The binder covered a surface of the sporulation-specific cell division protein Francci3_3418, from Frankia casuarinae, formed by a C-terminal helix and neighbouring strands and loops. Aromatic and aliphatic side chains lay across this surface, interspersed with charged ones.

Target sequence: MLRHSSTPAHVVARDLSVDYVTEEGEREAIPGTLRYDPADPFAVELILRPGEEAITWIFARALLAEGIEVPAGTGDVRIRPTRSKGQTVITVSLSSPSGHADLELAKSKVTAFLADCHGQVPAGRESNGIDWNNELHMLLRTRNT

Starting sequence of the 76-residue minibinder: DEEARRRRNRMLWAFAFGQMSAEEIIELFEKAIEKAEEAGDEDLLEEVIELFEIVLEDMEEIERLLEAGSKVRYLP

The two are predicted to dock like this:
């Protein structure tokens, strides 16, 4: 029987409600999406739609995978499991020059998303589909304005 | 350029997560330098060398940060 891995890899996306945690400890629900494109196999995207404009954060898939188990990250994106109303949620802390935000994501949603991602490109196999000569060629072409 | 940033991060993350060695990255750039020299393309040669220097500096930074844990920074 052919396994699912014999088919071409494809984009994974899961919509979810993201809780923005205010300074006063209240939660405001924001529509969001976790997205993974195997063409950029090390990265995941968190897309937030607090209004009419989408805000996209891109970070390592490995950071998210680590962050659901233990605190991960030291830079602009920090991910850790936390407790909220007796349940474990995944807190994603985002920093930029214009400010910072703490977001809470349902652990089940993040876990399911990662399972889908790992089904497309297993952990440790991200580089297998990358042509590094082509990557370098394309980097050099963008410099030739 | 967002696409250029994604490509550089892809290479550097491959290095950071042990999927591409420093030796493999160096060999990649050395071959690109050889190709630019064979073509007589002095502008490309300068560009390859400049990018190589940037990547080497970033790899040193990654090695320092791996001593203290993984670092991930990715800007939209």
């Amino acid at each position: 029987m052919l396994r699912h891995s014999s088919t071409p890899a494809h984009v994974v996306a899961r919509d979810l409600s993201v809780d923005y945690v205010t300074e006063e400890g209240e939660r405001e629900a924001i529509p969001g999406t976790l997205r993974y494109d195997p063409a950029d196999p090390f990265a995941v995207e968190l897309i937030l739609r607090p209004g009419e404009e989408a805000i996209t954060w891109i970070f390592a898939r490995a950071l998210l995978a680590e962050g659901i188990e233990v605190p991960a990250g030291t830079g602009d994106v920090r991910i850790r499991p936390t407790r909220s109303k007796g349940q474990t949620v995944i807190t994603v802390s985002l920093s930029s020059p214009s400010g910072h935000a703490d977001l809470e994501l349902a652990k089940s949603k993040v876990t399911a998303f990662l399972a889908d991602c790992h089904g497309q490109v297993p952990a440790g196999r991200e580089s297998n589909g990358i042509d590094w000569n082509n990557e370098l060629h394309m980097l050099l072409r963008t410099r030739n304005t | 350029d967002e696409e250029a940033r994604r490509r550089r991060n892809r290479m550097l993350w491959a290095f950071a997560f042990g999927q591409m060695s420093a030796e493999e990255i160096i060999e990649l750039f050395e071959k690109a330098i050889e190709k630019a020299e064979e073509a007589g393309d002095e502008d490309l040669l300068e560009e390859v060398i400049e990018l190589f220097e940037i990547v080497l500096e970033d790899m040193e930074e990654i090695e320092r940060l791996l001593e203290a844990g993984s670092k991930v920074r990715y800007l939209p």

All structures and outcomes were computed, and none was tested by experiment. Each mutant was made from the working design, the best sequence up to that point, and compared with it.

Q19N was predicted to destabilize the complex severely. The binder's loop residue Gln19 had rested against target Phe42 and Gly124 and hydrogen-bonded to Glu126 and Ser127, including their backbone. Asparagine keeps the amide but is one methylene shorter, so it may have fallen short of these partners. The mutant could not be placed reliably on the target, leaving its contacts unknown.

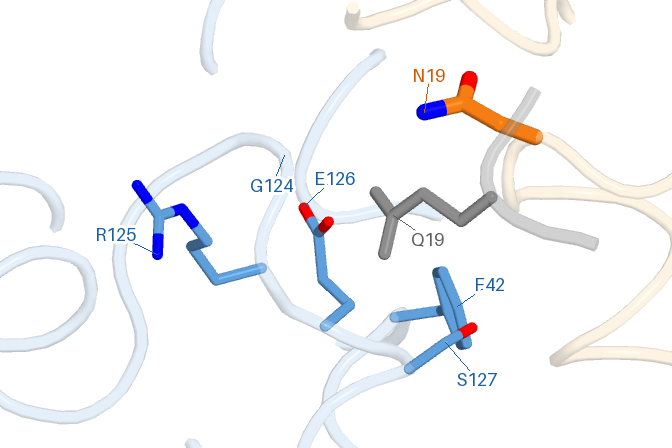
Q19N beside target Phe42 and Gly124 to Ser127, with the old side chain in gray, the new one in orange and target residues in blue. The close-ups each come from a single predicted structure, whose polar contacts are dashed; the discussion ignores those that don't recur across predictions.

M11L/W13F/Q19T also brought a large predicted destabilization. In the binder's first helix, Met11 had contacted target Trp132, while Trp13 had covered target Phe42, Ala43, Phe59 and Ala60. No dependable bound structure emerged. Threonine, like asparagine, lacks the reach of glutamine, but the loss could not be assigned to any one mutation.

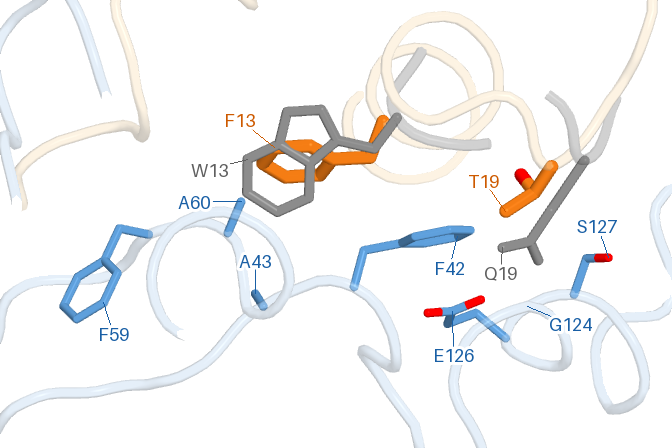
Q19T and W13F among target Phe42, Ala43, Phe59, Ala60, Glu126 and Ser127.

With R7V, the modelled complex became much less stable. Arg7, in the binder's first helix, had formed a salt bridge with target Glu135 while lying against Met138 and Leu139. Valine still touched Glu135 and Leu139 but offered the carboxylate no countercharge, which probably accounted for the penalty.

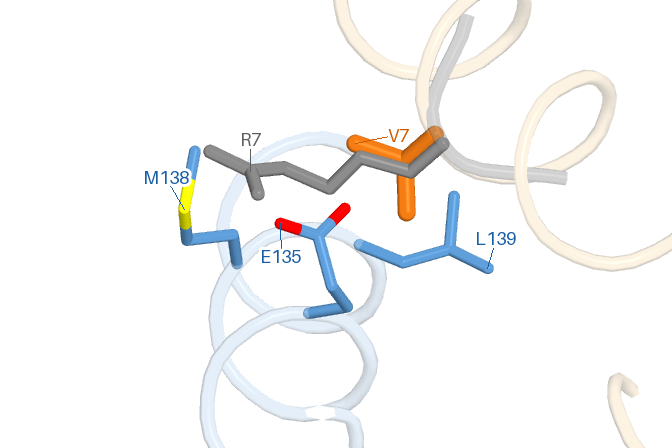
R7V facing target Glu135, Met138 and Leu139.

Y74M left predicted stability essentially unchanged. Tyr74, in the binder's C-terminal loop, had leaned on target Ile58, whereas methionine settled against Ala62 and Leu63, apparently trading one nonpolar contact for another. The working design kept tyrosine.

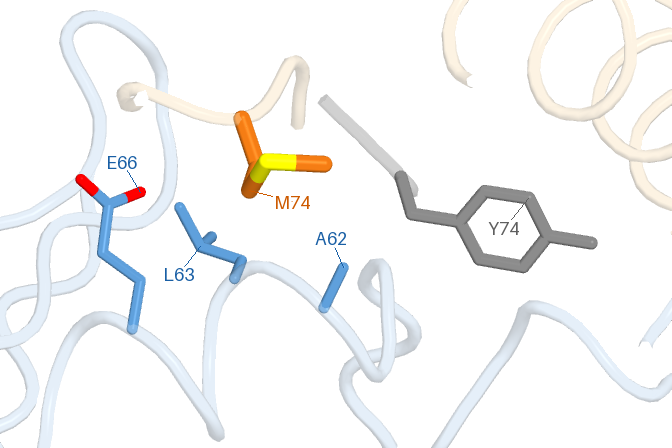
Y74M near target Ala62, Leu63 and Glu66, with the old binder overlaid on the new pose.

W13L was predicted to destabilize the complex. Where the indole had spanned target Phe42, Ala43, Phe59 and Ala60, leucine reached only Phe42, and binder Arg6 lost its salt bridge to target Glu45. In this background, the remaining interface seemed unable to make up for the reduced coverage.

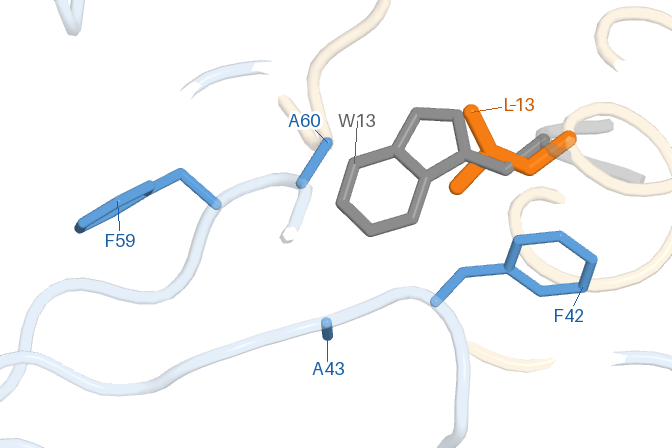
W13L over target Phe42, Ala43, Phe59 and Ala60.

D1S/V48T/R73L was predicted to stabilize the complex and became the working design. At the binder's N terminus, Asp1 had only grazed target Thr142, whereas Ser1 hydrogen-bonded to its backbone. Thr48, in the third helix, retained valine's contact with target Leu140. In the C-terminal loop, Arg73 had lacked a regular partner, but Leu73 lay against target Ala62 and Leu63 and made a main-chain hydrogen bond with Ala60. Both ends of the binder thus appeared better anchored, although the individual contributions were not separated.

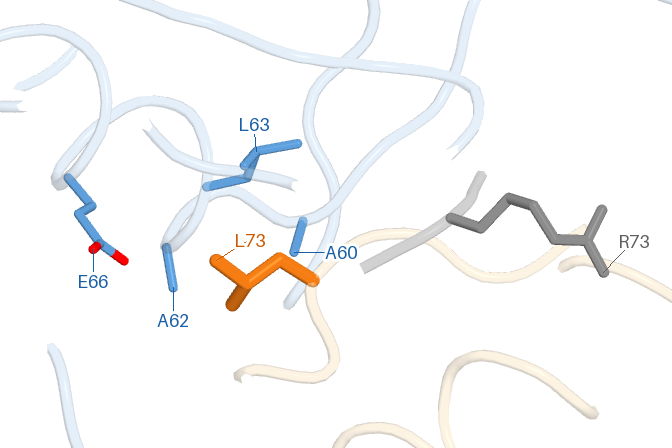
R73L beside target Ala60, Ala62, Leu63 and Glu66, with the old binder overlaid on the new pose.

The reversion L73R had no appreciable effect on predicted stability. Arginine gave up the main-chain bond to target Ala60, but contacted Leu63, Gly73 and Gly75 and formed a salt bridge with Asp76. Either residue therefore seemed workable, suggesting that the preceding gain owed more to D1S, V48T or both. Leu73 stayed in the working design.

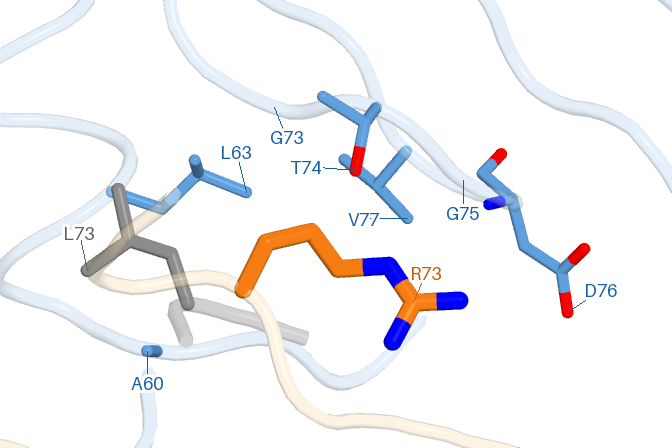
L73R near target Ala60, Leu63 and Gly73 to Val77.

For W13R/L28I/L73R, the prediction was a sharply destabilized complex, with no trustworthy binding geometry. Leu28, in the binder's second helix, had contacted target Trp132, Asn133 and Leu136, and β-branched isoleucine may have fitted less well. W13R introduced a charge where the indole had covered a nonpolar patch. Since L73R alone had been tolerated, either of these mutations, or the combination, was the likelier cause.

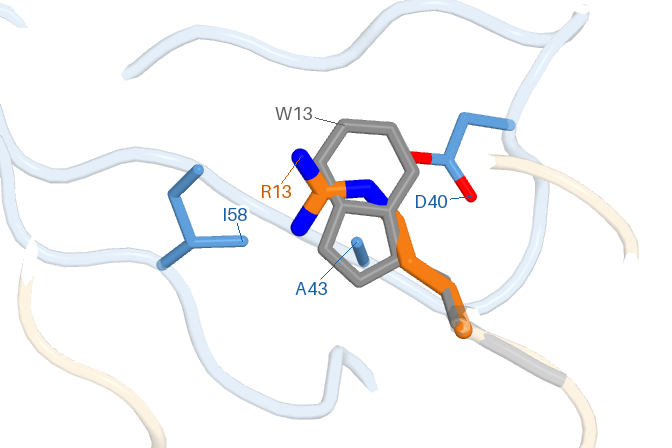
W13R near target Asp40, Ala43 and Ile58, with the old binder overlaid on the new pose.

I54E gave a slight predicted stabilization and was carried forward. Ile54, in the binder's third helix, had scarcely reached target Arg143, whereas glutamate formed a salt bridge with it, as binder Glu50 also did. The same arginine now lay close to binder Arg8, and their repulsion may have limited the benefit.

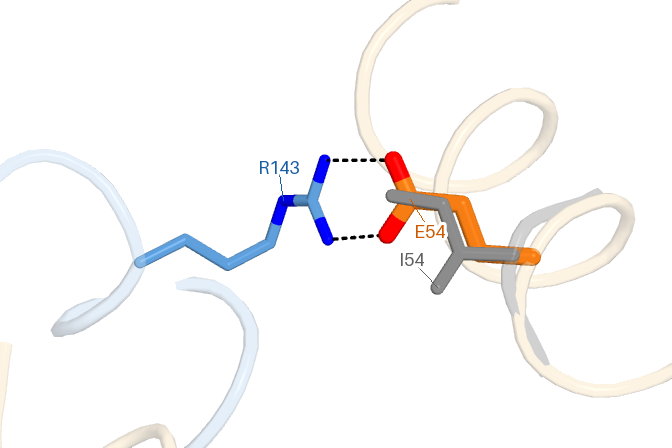
I54E opposite target Arg143.

K35E was predicted neither to stabilize nor to destabilize the complex, and was not retained. Lys35, in the binder's second helix, had made no lasting contact with the target. Glutamate hydrogen-bonded to target His137, but the salt bridge between binder Lys71 and target Glu66 disappeared, possibly offsetting the gain.

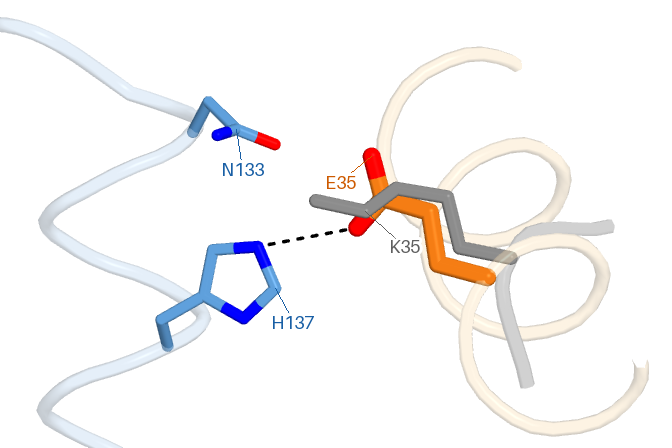
K35E near target Asn133 and His137.

After L44G, computed stability remained about the same. Leu44, in the binder's third helix, had touched target Leu140, and glycine abolished this contact. It appeared dispensable, perhaps because binder Thr48 still covered Leu140. The working design kept leucine.

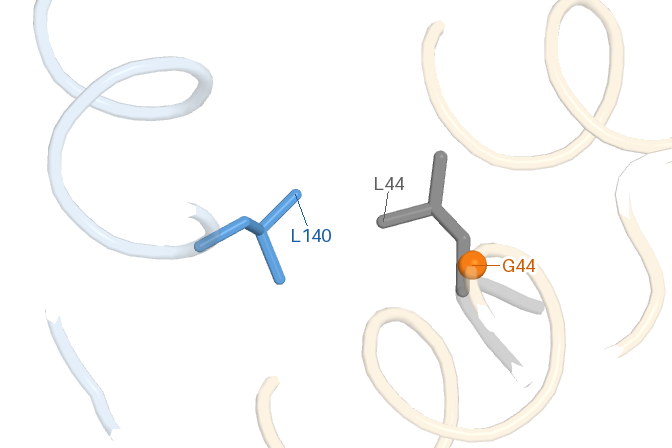
L44G beside target Leu140.

R7I was predicted to destabilize the complex strongly. Isoleucine contacted target Glu135, Met138 and Leu139, the same residues as arginine, but could not form the salt bridge. Binder Arg10 also lost contact with target Phe42. Together with R7V, this suggested that nonpolar packing could not replace the charge pair at position 7.

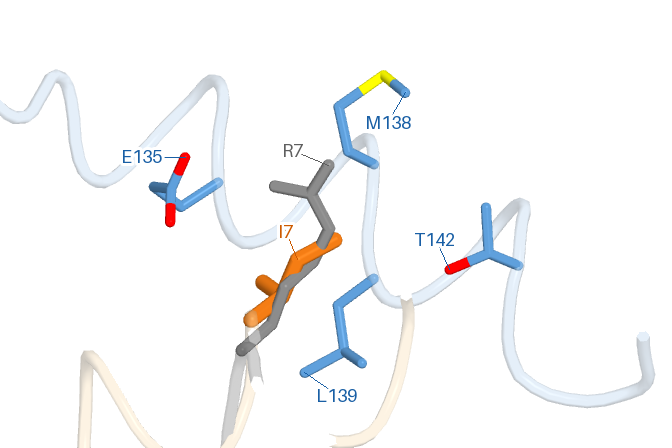
R7I facing target Glu135, Met138, Leu139 and Thr142.

S1N/W13L/K71T greatly destabilized the modelled complex. Binder Asn1 preserved the hydrogen bond to the backbone of target Thr142 but lost serine's contact with Thr145, and binder Leu13 again reached only target Phe42. In the C-terminal loop, K71T exchanged a salt bridge with target Glu66 for a hydrogen bond to the backbone of Gly73. These losses at separate sites may have compounded one another.

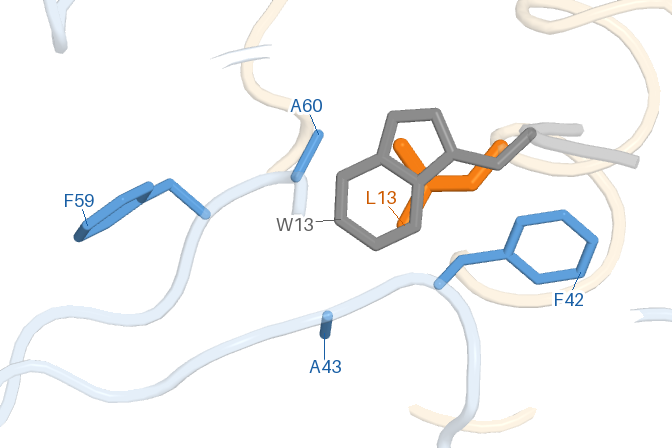
W13L within the triple mutant, against target Phe42, Ala43, Phe59 and Ala60.

W13L alone, made in the current working design, scarcely altered predicted stability and was not adopted. Leucine once more retained only target Phe42 from the patch beneath the indole, while binder Leu73 gained contact with target Glu66 and binder Tyr74 hydrogen-bonded to target Asp76. Contacts elsewhere may have cushioned a loss that the starting design could not absorb. The penalty of the preceding triple mutant thus seemed to require S1N, K71T or both, possibly acting with W13L.

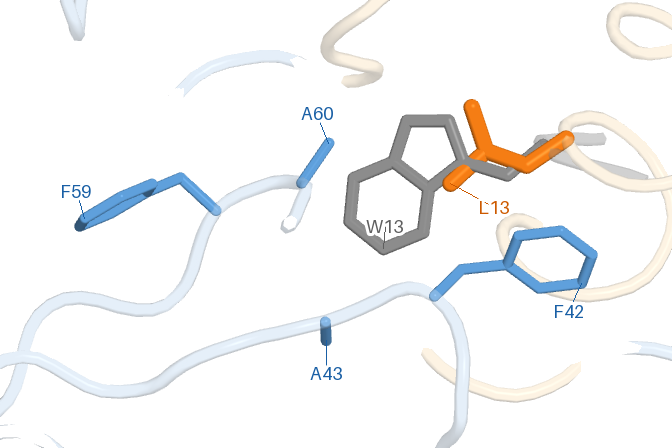
W13L as a single mutation, against target Phe42, Ala43, Phe59 and Ala60.

S70I was predicted to stabilize the complex slightly and entered the working design. At this position in the binder's C-terminal loop, both serine and isoleucine merely brushed target Thr74, so the contacts did not explain the improvement.

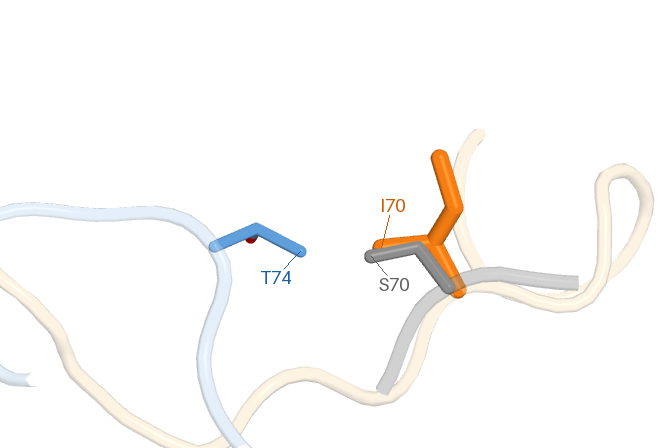
S70I next to target Thr74.

Q19H was roughly neutral for predicted stability, and glutamine was kept. Histidine lay against target Phe42, Gly124, Glu126 and Ser127 and preserved a hydrogen bond to Ser127, although glutamine's other hydrogen bonds were lost. Its ring extends farther than the side chain of asparagine or threonine, suggesting that filling the site with a polar group mattered more than retaining every bond.

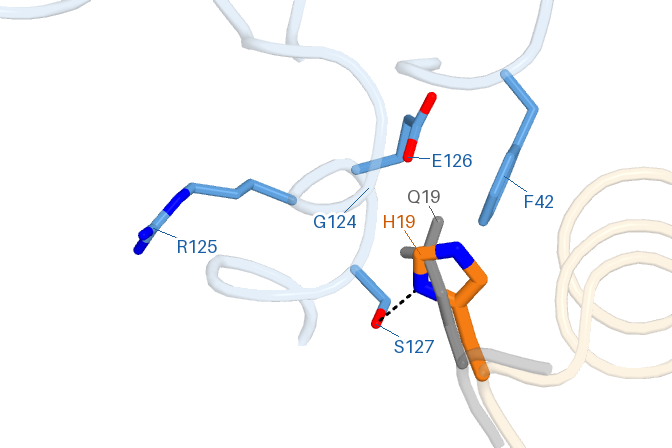
Q19H beside target Phe42 and Gly124 to Ser127.

The best design overall carried D1S/V48T/I54E/S70I/R73L. It was predicted to form a far more stable complex than the starting design, and its interface was modelled with confidence.

Final sequence: SEEARRRRNRMLWAFAFGQMSAEEIIELFEKAIEKAEEAGDEDLLEETIELFEEVLEDMEEIERLLEAGIKVLYLP

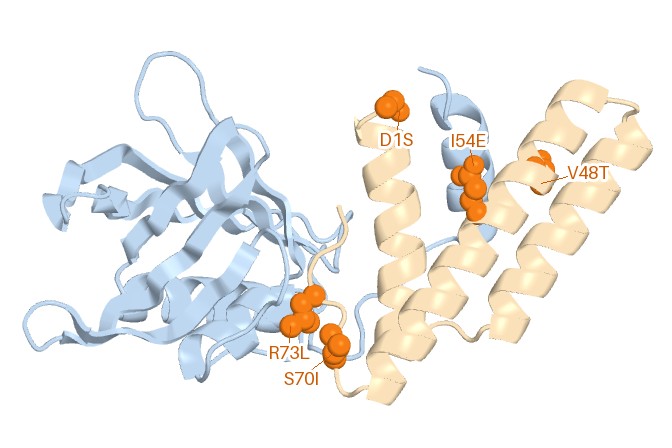
The whole final complex, with the target in pale blue, the binder in pale orange and side chains differing from the start as orange spheres.

Taken together, the predictions favored a binder with arginine at position 7 to pair with target Glu135, and glutamine or histidine at position 19 to reach the target loop around Ser127. Tryptophan was the safest choice at position 13, covering the nonpolar patch around target Phe42, while tolerance of leucine depended on the rest of the interface. Further predicted gains came with binder Ser1, Thr48 and Leu73 introduced together, and smaller ones with Ile70 and with Glu54 opposite target Arg143. Binder positions 35, 44, 73 and 74 accepted the single mutations tried. The predictions disfavored branched nonpolar residues at position 7 and a shorter side chain at position 19, as well as replacing Trp13 while also altering other contact residues.